Student: The target is a stress-response A/B barrel domain-containing protein.

Target sequence: MGVLTRGVEFHHVAREVRCKWSMDDDKASLQAAQQLLAEHLAELKGVDGVVSVQRVVCGGCRDFKIITKVNADKFGAFEADGFAGEAAFLDKLGAVSGLSHVETQTYTLEDM

Starting minibinder: PSAEERFERLIDELREKYGKEMSEEEFASIRVYLKGFINASPKILRRAKEILEREGFNYDAYGEISPAGYLFLLEFFERFAN

Predicted structure:
């Protein structure tokens, strides 16, 4: 159990990959993002300590997010090893016409 | 000794050395972060230390650490890789 401050504990750390998709071409960039996730998913799920991999899509704000939730006592190694091939995945996202603002973020994530 | 025994002994030693300058919350978060490395290869341990030295501790997830906490982490990675 990690502790951010008194009364704010965590058991999980999440790694988020996110980007914006486009309405252009009948949402072709969203379809491509989903396909790239499908091709990467086994690599993420194979990580020791992964609890879940969630996909978020926002129709209004056009976010596409992948949230990999990892046990807090496994996340350090996941990070040090390069987040299961994340650099290559980011490169693939960046090559898709219509995707933009490819970003990553780390934070604690708990089910309440 | 097993990796887990080596881990616990080193954590206990470093807690004794630095722990009076660290909060219990800080120690708990550092401990959970370091548990991820019990079975890590020497290569992964070196990469973790390099990341720590270049970019700092992962405070986005595990919170901010004191100067004593930073020294705790550096010494852990130096000694546990052996």
């Amino acid at each position: 159990m990690g502790v951010l401050t008194r009364g704010v504990e965590f058991h999980h750390v999440a790694r988020e990959v996110r980007c914006k998709w486009s309405m252009d071409d009948d949402k072709a960039s969203l379809q491509a993002a989903q396909q790239l996730l499908a091709e990467h998913l086994a690599e993420l799920k194979g990580v020791d300590g992964v609890v879940s991999v969630q996909r978020v899509v926002c129709g209004g704000c056009r976010d596409f997010k992948i949230i990999t939730k990892v046990n807090a006592d496994k996340f350090g190694a996941f990070e040090a090893d390069g987040f299961a091939g994340e650099a290559a995945f980011l490169d693939k996202l960046g090559a898709v016409s219509g995707l933009s603002h490819v970003e990553t973020q780390t934070y604690t994530l708990e089910d309440m | 000794p097993s990796a887990e025994e080596r881990f616990e002994r080193l954590i206990d030693e470093l807690r004794e050395k630095y722990g009076k300058e660290m909060s219990e919350e800080e120690f708990a978060s550092i401990r959970v972060y370091l548990k991820g490395f019990i079975n890590a290869s020497p290569k992964i341990l070196r990469r973790a230390k390099e990341i720590l030295e270049r970019e700092g501790f992962n405070y986005d997830a595990y919170g901010e650490i004191s100067p004593a906490g930073y020294l705790f982490l550096l010494e852990f990675f130096e000694r546990f890789a052996n």

Tutor: The structures and binding outcomes here are computed predictions, so experiments might show something different.

Student: The first candidate has Ser29→Phe in binder helix 2. What does the serine do, and how does its replacement fare?

Tutor: Ser29 hydrogen-bonds to the backbone of target Val3. The candidate is predicted to bind more weakly and has no reliable placement on the target. Phenylalanine cannot make that bond, and its ring may be too bulky.

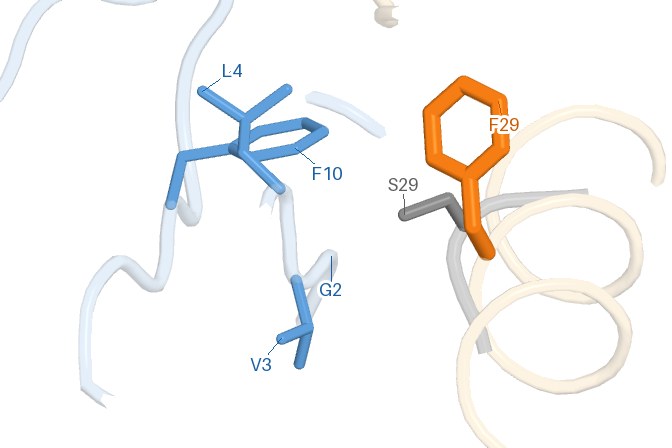
Ser29→Phe near target Val3 and Phe10, with the old side chain gray, the new one orange and target residues blue. Here and below, any dashes link polar atoms that lie close in one sampled model; the text goes by what most predictions agree on, which may be fewer bonds.

Student: What about Ile51→Arg in helix 3?

Tutor: Ile51 only grazes target Ala80. Predicted affinity is higher, making this the best design so far and the base for further edits. Arg51 rests against target Glu79, where its length and positive charge probably suit the acidic side chain.

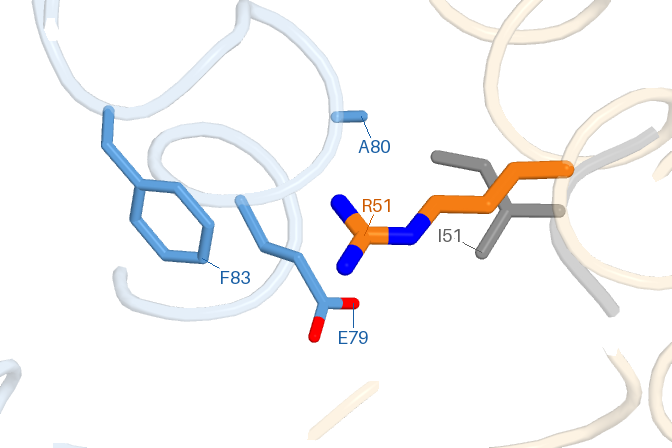
Ile51→Arg beside target Glu79, Ala80 and Phe83.

Student: And Ala28→Glu with Val32→Ala, both in helix 2?

Tutor: Ala28 brushes the target's first three residues, while Val32 sits against target Met1, Ala72 and Asp73. The pair gives a predicted loss. Glu28 meets target Val3 and binder Ile44 gains target Ala77, but Ala32 hardly reaches valine's partners. That lost packing may outweigh the additions.

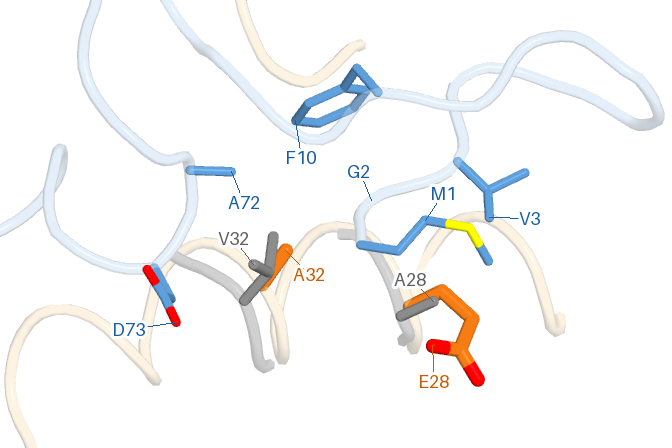
Ala28→Glu and Val32→Ala with target Met1, Val3, Ala72 and Asp73.

Student: How do Ile44→Leu and Ala48→Val do in helix 3?

Tutor: Ile44 leans on target Asp81, and Ala48 skims target Ala80. This candidate is predicted to bind far worse, with no trustworthy bound arrangement. Both edits keep nonpolar chemistry, so shape may be the problem, though either could be responsible.

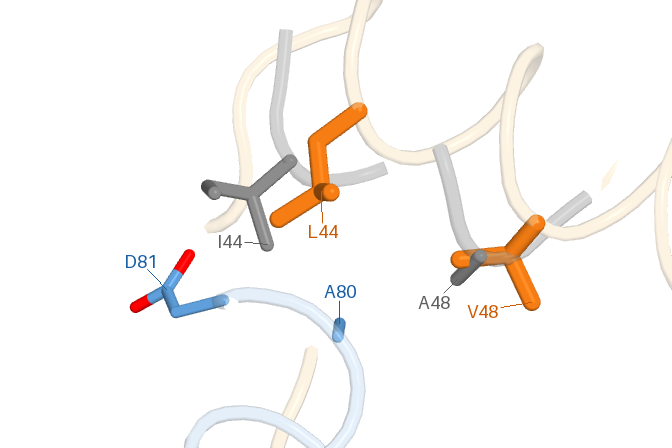
Ile44→Leu and Ala48→Val near target Ala80 and Asp81.

Student: Suppose Lys35→Ser in helix 2 comes with Ala61→Asp in the loop?

Tutor: Lys35 contacts target Asp73; Ala61 lightly touches target Leu4, Val13 and Thr106 through Thr108. Predicted affinity is much lower, and the binder's position is uncertain. Burying aspartate's charge against those uncharged strand residues could be costly, but that edit isn't isolated.

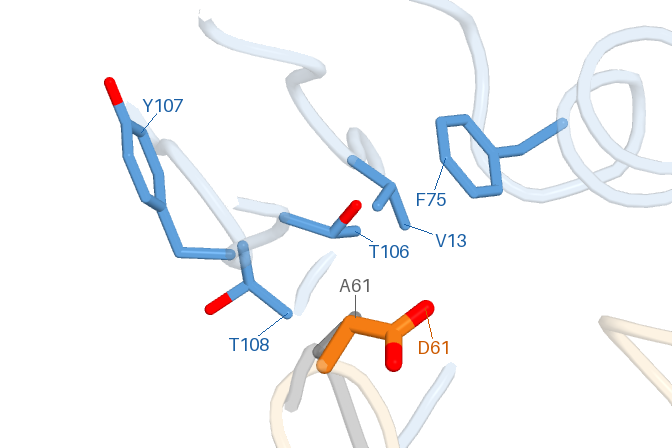
Ala61→Asp among target Val13, Phe75, Thr106 and Tyr107.

Student: What happens with Ser29→Val, Val32→Ile and Ala61→Ile?

Tutor: Ser29 bonds to target Val3, Val32 covers target Met1, Ala72 and Asp73, and Ala61 grazes the target's strands. The trio is predicted to bind worse. Val29 and Ile32 reach target Phe10, and Ile61 meets target Val13. These greasy contacts apparently don't repay losing the hydrogen bond and the packing against target Met1.

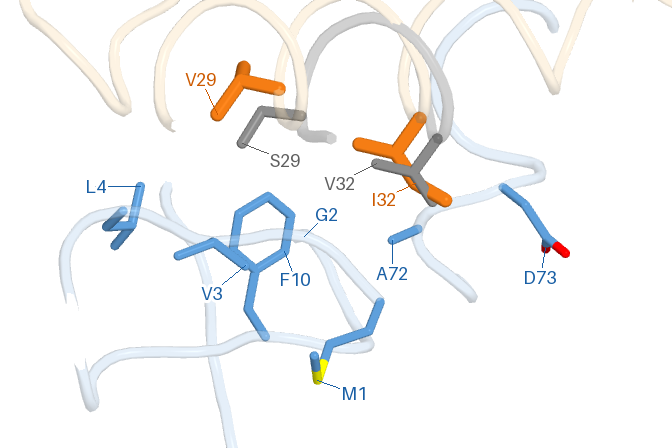
Ser29→Val and Val32→Ile with target Met1, Val3 and Phe10.

Student: And Tyr33→Trp in helix 2 plus Asp60→Ala in the loop?

Tutor: Tyr33 lies over target Gly76 and hydrogen-bonds to target Glu79; Asp60 contacts target Thr106. The result is a predicted loss. Tryptophan keeps both of tyrosine's interactions, but Ala60 merely brushes target Leu4. Binder Ala61 picks up target Thr106, while binder Phe37 loses target Ala77. Either the shorter loop side chain or the larger ring might be responsible.

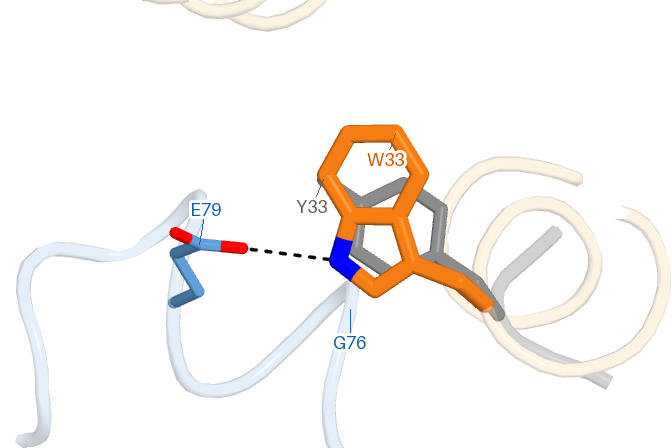
Tyr33→Trp beside target Gly76 and Glu79.

Student: What of Glu25→Lys and Phe37→Met in helix 2, with Tyr62→Lys in the loop?

Tutor: Glu25 touches target Val3 and Thr5, Phe37 covers target Gly76, Ala77 and Ala80, and Tyr62 meets target Phe10 and Val13. The candidate is predicted to bind much more weakly, and no dependable complex emerges. Removing two aromatic rings from nonpolar patches plausibly contributes.

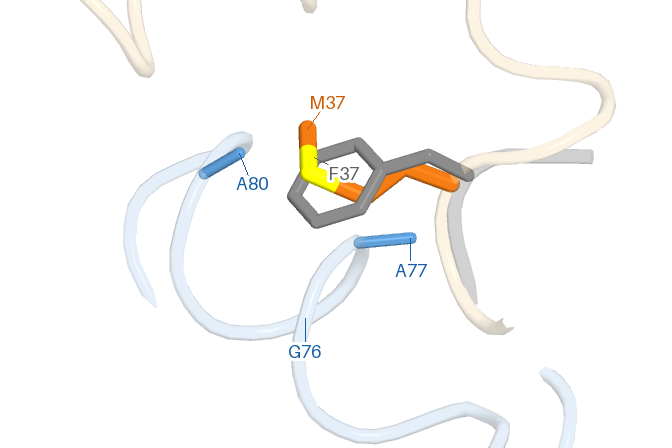
Phe37→Met with target Gly76, Ala77 and Ala80.

Student: How about Ala48→Leu, Asp60→Gln and Ala61→Glu?

Tutor: Ala48 skims target Ala80, Asp60 rests on target Thr106, and Ala61 grazes the target's strands. There is a large predicted loss, leaving the new contacts uncertain. The alanines may occupy spaces too tight for these replacements.

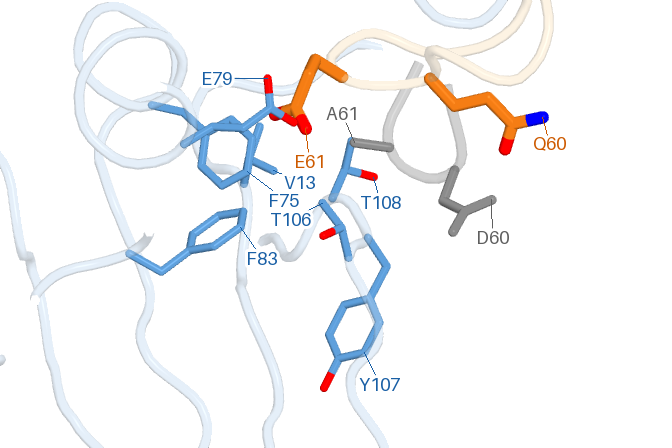
Asp60→Gln and Ala61→Glu, overlaid on the earlier design's pose, near target Val13, Thr106 and Tyr107.

Student: And Ile44→Val with Asp60→Glu?

Tutor: Ile44 contacts target Asp81, and Asp60 target Thr106. This pair is predicted to bind more tightly, so both edits join Arg51 in the best design so far. Val44 only brushes target Ala80 and Asp81, but Glu60 lies along target Gln105 and Thr106, hydrogen-bonding to the latter's backbone. Binder Ala61 also settles against that threonine. Glutamate's extra reach is a plausible explanation, though valine's share is unknown.

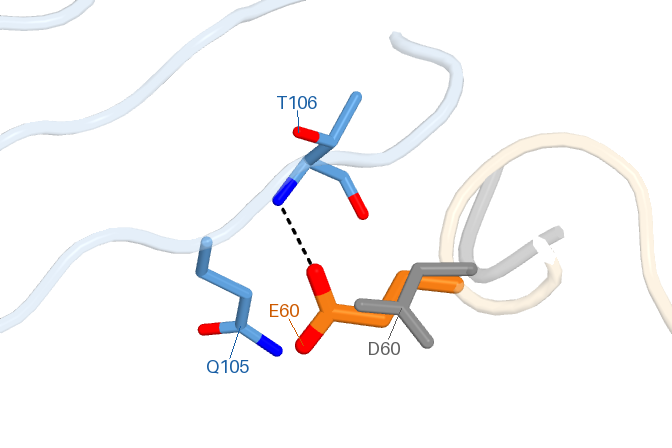
Asp60→Glu alongside target Gln105 and Thr106.

Student: What does Ser29→Phe do when paired with Ala61→Val?

Tutor: Ser29 still bonds to target Val3, and Ala61 now sits on target Thr106. Predicted affinity is far lower than for the best design so far, and the binder can't be placed reliably. Both edits add bulk where room may be scarce.

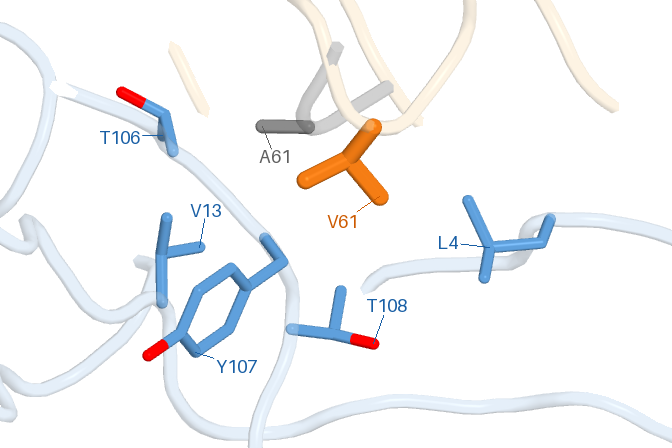
Ala61→Val near target Leu4, Val13 and Thr106.

Student: And Ala61→Val alone?

Tutor: Replacing just that alanine against target Thr106 gives a large predicted loss. Val61 touches target Val13 and Thr106, but binder Asn58 loses target Thr106 and binder Tyr62 loses target Val13. The branched side chain seems to displace its neighbours. Context probably matters, since the earlier trio containing Ile61 suffers less.

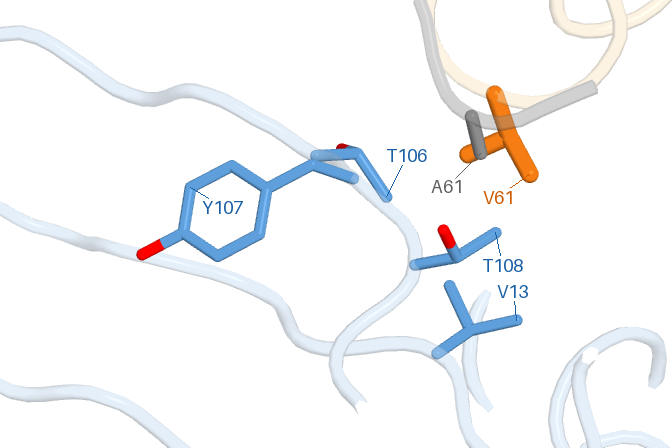
Ala61→Val with target Val13, Thr106, Tyr107 and Thr108.

Student: How does Val32→Thr fare?

Tutor: Val32 nestles among target Met1, Ala72 and Asp73. The candidate is predicted to bind much worse. Yet Thr32 keeps those partners and hydrogen-bonds to the backbone of target Met1, while binder Lys35 gains a salt bridge to target Asp73. The contacts don't explain the result; perhaps burying a hydroxyl costs more than the bond returns.

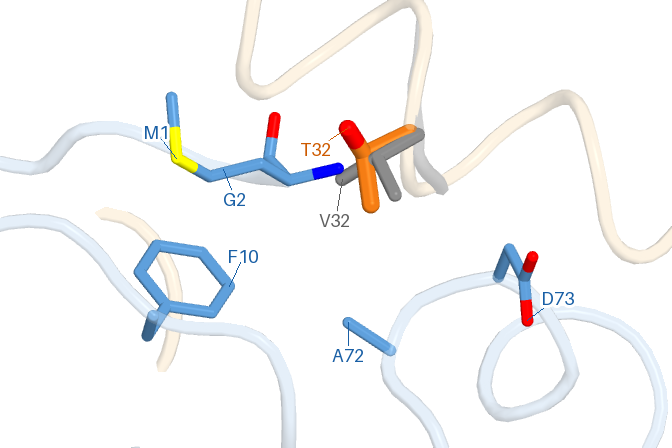
Val32→Thr among target Met1, Phe10, Ala72 and Asp73.

Student: What about Phe37→Tyr?

Tutor: Phe37 spans Gly76, Ala77 and Ala80 on the target helix. Predicted affinity is much lower. Tyr37 loses target Ala77 and binder Tyr62 loses target Phe75, although binder Tyr33 gains packing on target Phe75 and Glu79, and binder Ala61 on target Tyr107. The added hydroxyl probably suits this nonpolar patch poorly and shifts the interface.

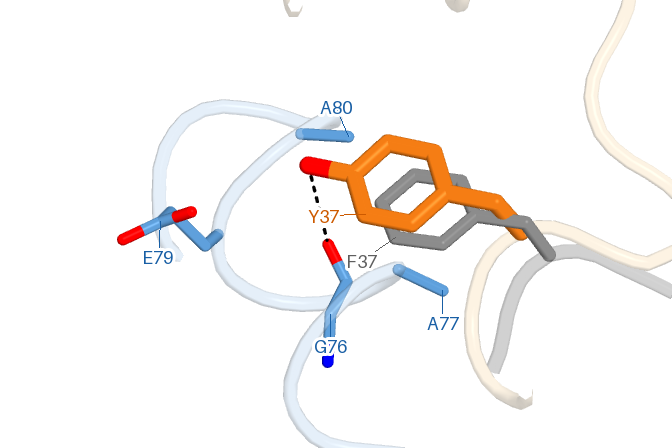
Phe37→Tyr beside target Gly76, Ala77, Glu79 and Ala80.

Student: And Val32→Tyr together with Glu60→Arg?

Tutor: Val32 contacts target Met1, Ala72 and Asp73, while Glu60 holds target Gln105 and Thr106. The pair is predicted to bind far more weakly, with no convincing placement. Tyrosine may overfill valine's site, and arginine may forfeit glutamate's backbone bond.

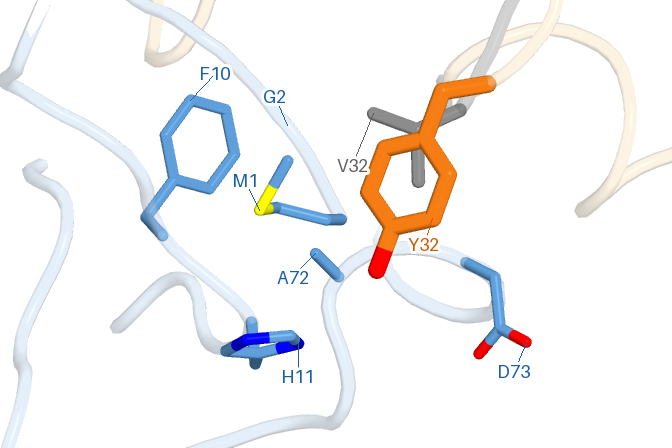
Val32→Tyr near target Met1, Phe10, His11 and Asp73.

Student: What comes of Tyr33→Lys, Phe37→Tyr and Ala48→Tyr?

Tutor: All three face the target helix: Tyr33 at its Gly76 and Glu79, Phe37 at its Gly76, Ala77 and Ala80, and Ala48 lightly at its Ala80. The predicted loss is large, and the bound geometry is unclear. Phe37→Tyr is costly alone, so this says little about the other two.

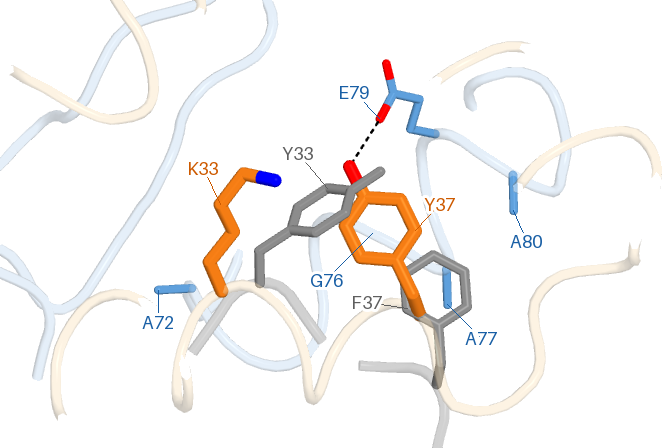
Tyr33→Lys and Phe37→Tyr with target Gly76, Ala77, Glu79 and Ala80.

Student: How about Tyr33→Met, Lys35→Tyr and Ala48→Glu?

Tutor: Tyr33 engages target Gly76 and Glu79, Lys35 touches target Asp73, and Ala48 skims target Ala80. This candidate is predicted to bind far worse, and its contacts can't be trusted. Methionine lacks tyrosine's hydrogen-bond donor, and Glu48 might be repelled by the acidic target helix.

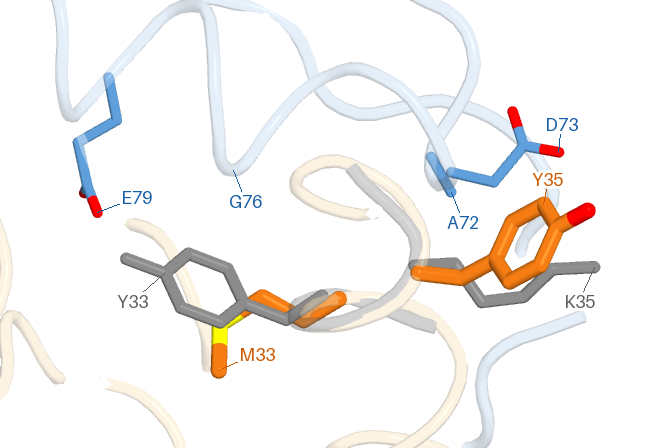
Tyr33→Met and Lys35→Tyr, overlaid on the earlier design's pose, near target Asp73, Gly76 and Glu79.

Student: And Lys35→Ala and Ala48→Gly, with Ala81→Leu in binder helix 4?

Tutor: Lys35 leans on target Asp73, Ala48 grazes target Ala80, and binder Ala81 makes no lasting target contact. Together they give a large predicted gain, and all three are kept. Ala35 and Gly48 retain their predecessors' contacts, and Leu81 still has no steady partner on the target. Elsewhere, binder Ala28 closes onto target Val3 and binder Val44 onto target Ala77. Smaller side chains may let the helices seat closer, or leucine may support the binder's fold; no single edit can take the credit.

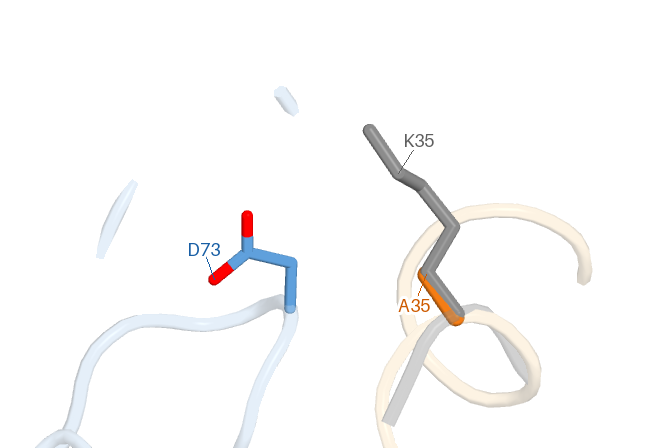
Lys35→Ala beside target Asp73.

Student: Which design is best overall?

Tutor: That one, which is predicted to bind much more tightly than the start, with a confidently modelled interface. It carries Lys35→Ala, Ile44→Val, Ala48→Gly, Ile51→Arg, Asp60→Glu and Ala81→Leu.

Final sequence: PSAEERFERLIDELREKYGKEMSEEEFASIRVYLAGFINASPKVLRRGKERLEREGFNYEAYGEISPAGYLFLLEFFERFLN

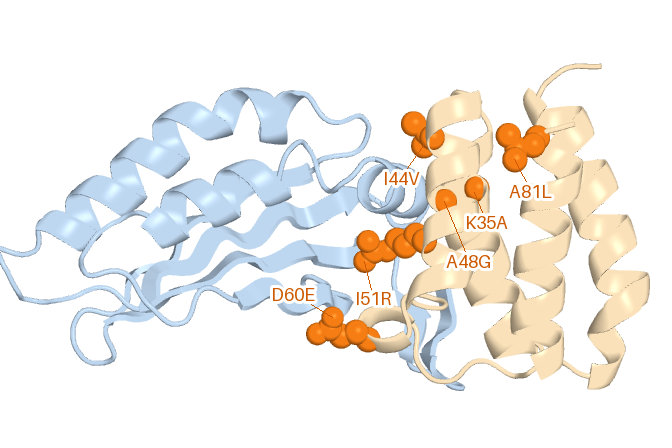
The whole final complex, with the target pale blue, the binder pale orange and side chains that differ from the start as orange spheres.

Student: What does this target want from a binder?

Tutor: In binder helix 2, the predictions favor small, polar Ser29 bonding to the backbone of target Val3, and compact, nonpolar Val32 against target Met1, Phe10, Ala72 and Asp73. Binder Gly36 makes a backbone bond to that aspartate, while the rings of binder Tyr33 and Phe37 cover the target helix's small residues.

That helix's acids suit positive or hydrogen-bonding partners: binder Arg47 and Arg51 form salt bridges with target Asp81 and Glu79 respectively, and binder Tyr33 and Asn58 also bond to the glutamate. In the binder loop, the favored arrangement has Glu60 reaching the backbone of target Thr106, a small Ala61, and aromatic Tyr62 against target Phe10, Val13 and Phe75. Smaller residues at binder positions 35, 44 and 48 are favored too, though only as parts of combined edits.

The predictions argue against a bulky ring at binder position 29, anything larger than alanine at 61, and hydroxyls at 32 or 37, even when an edit adds contacts.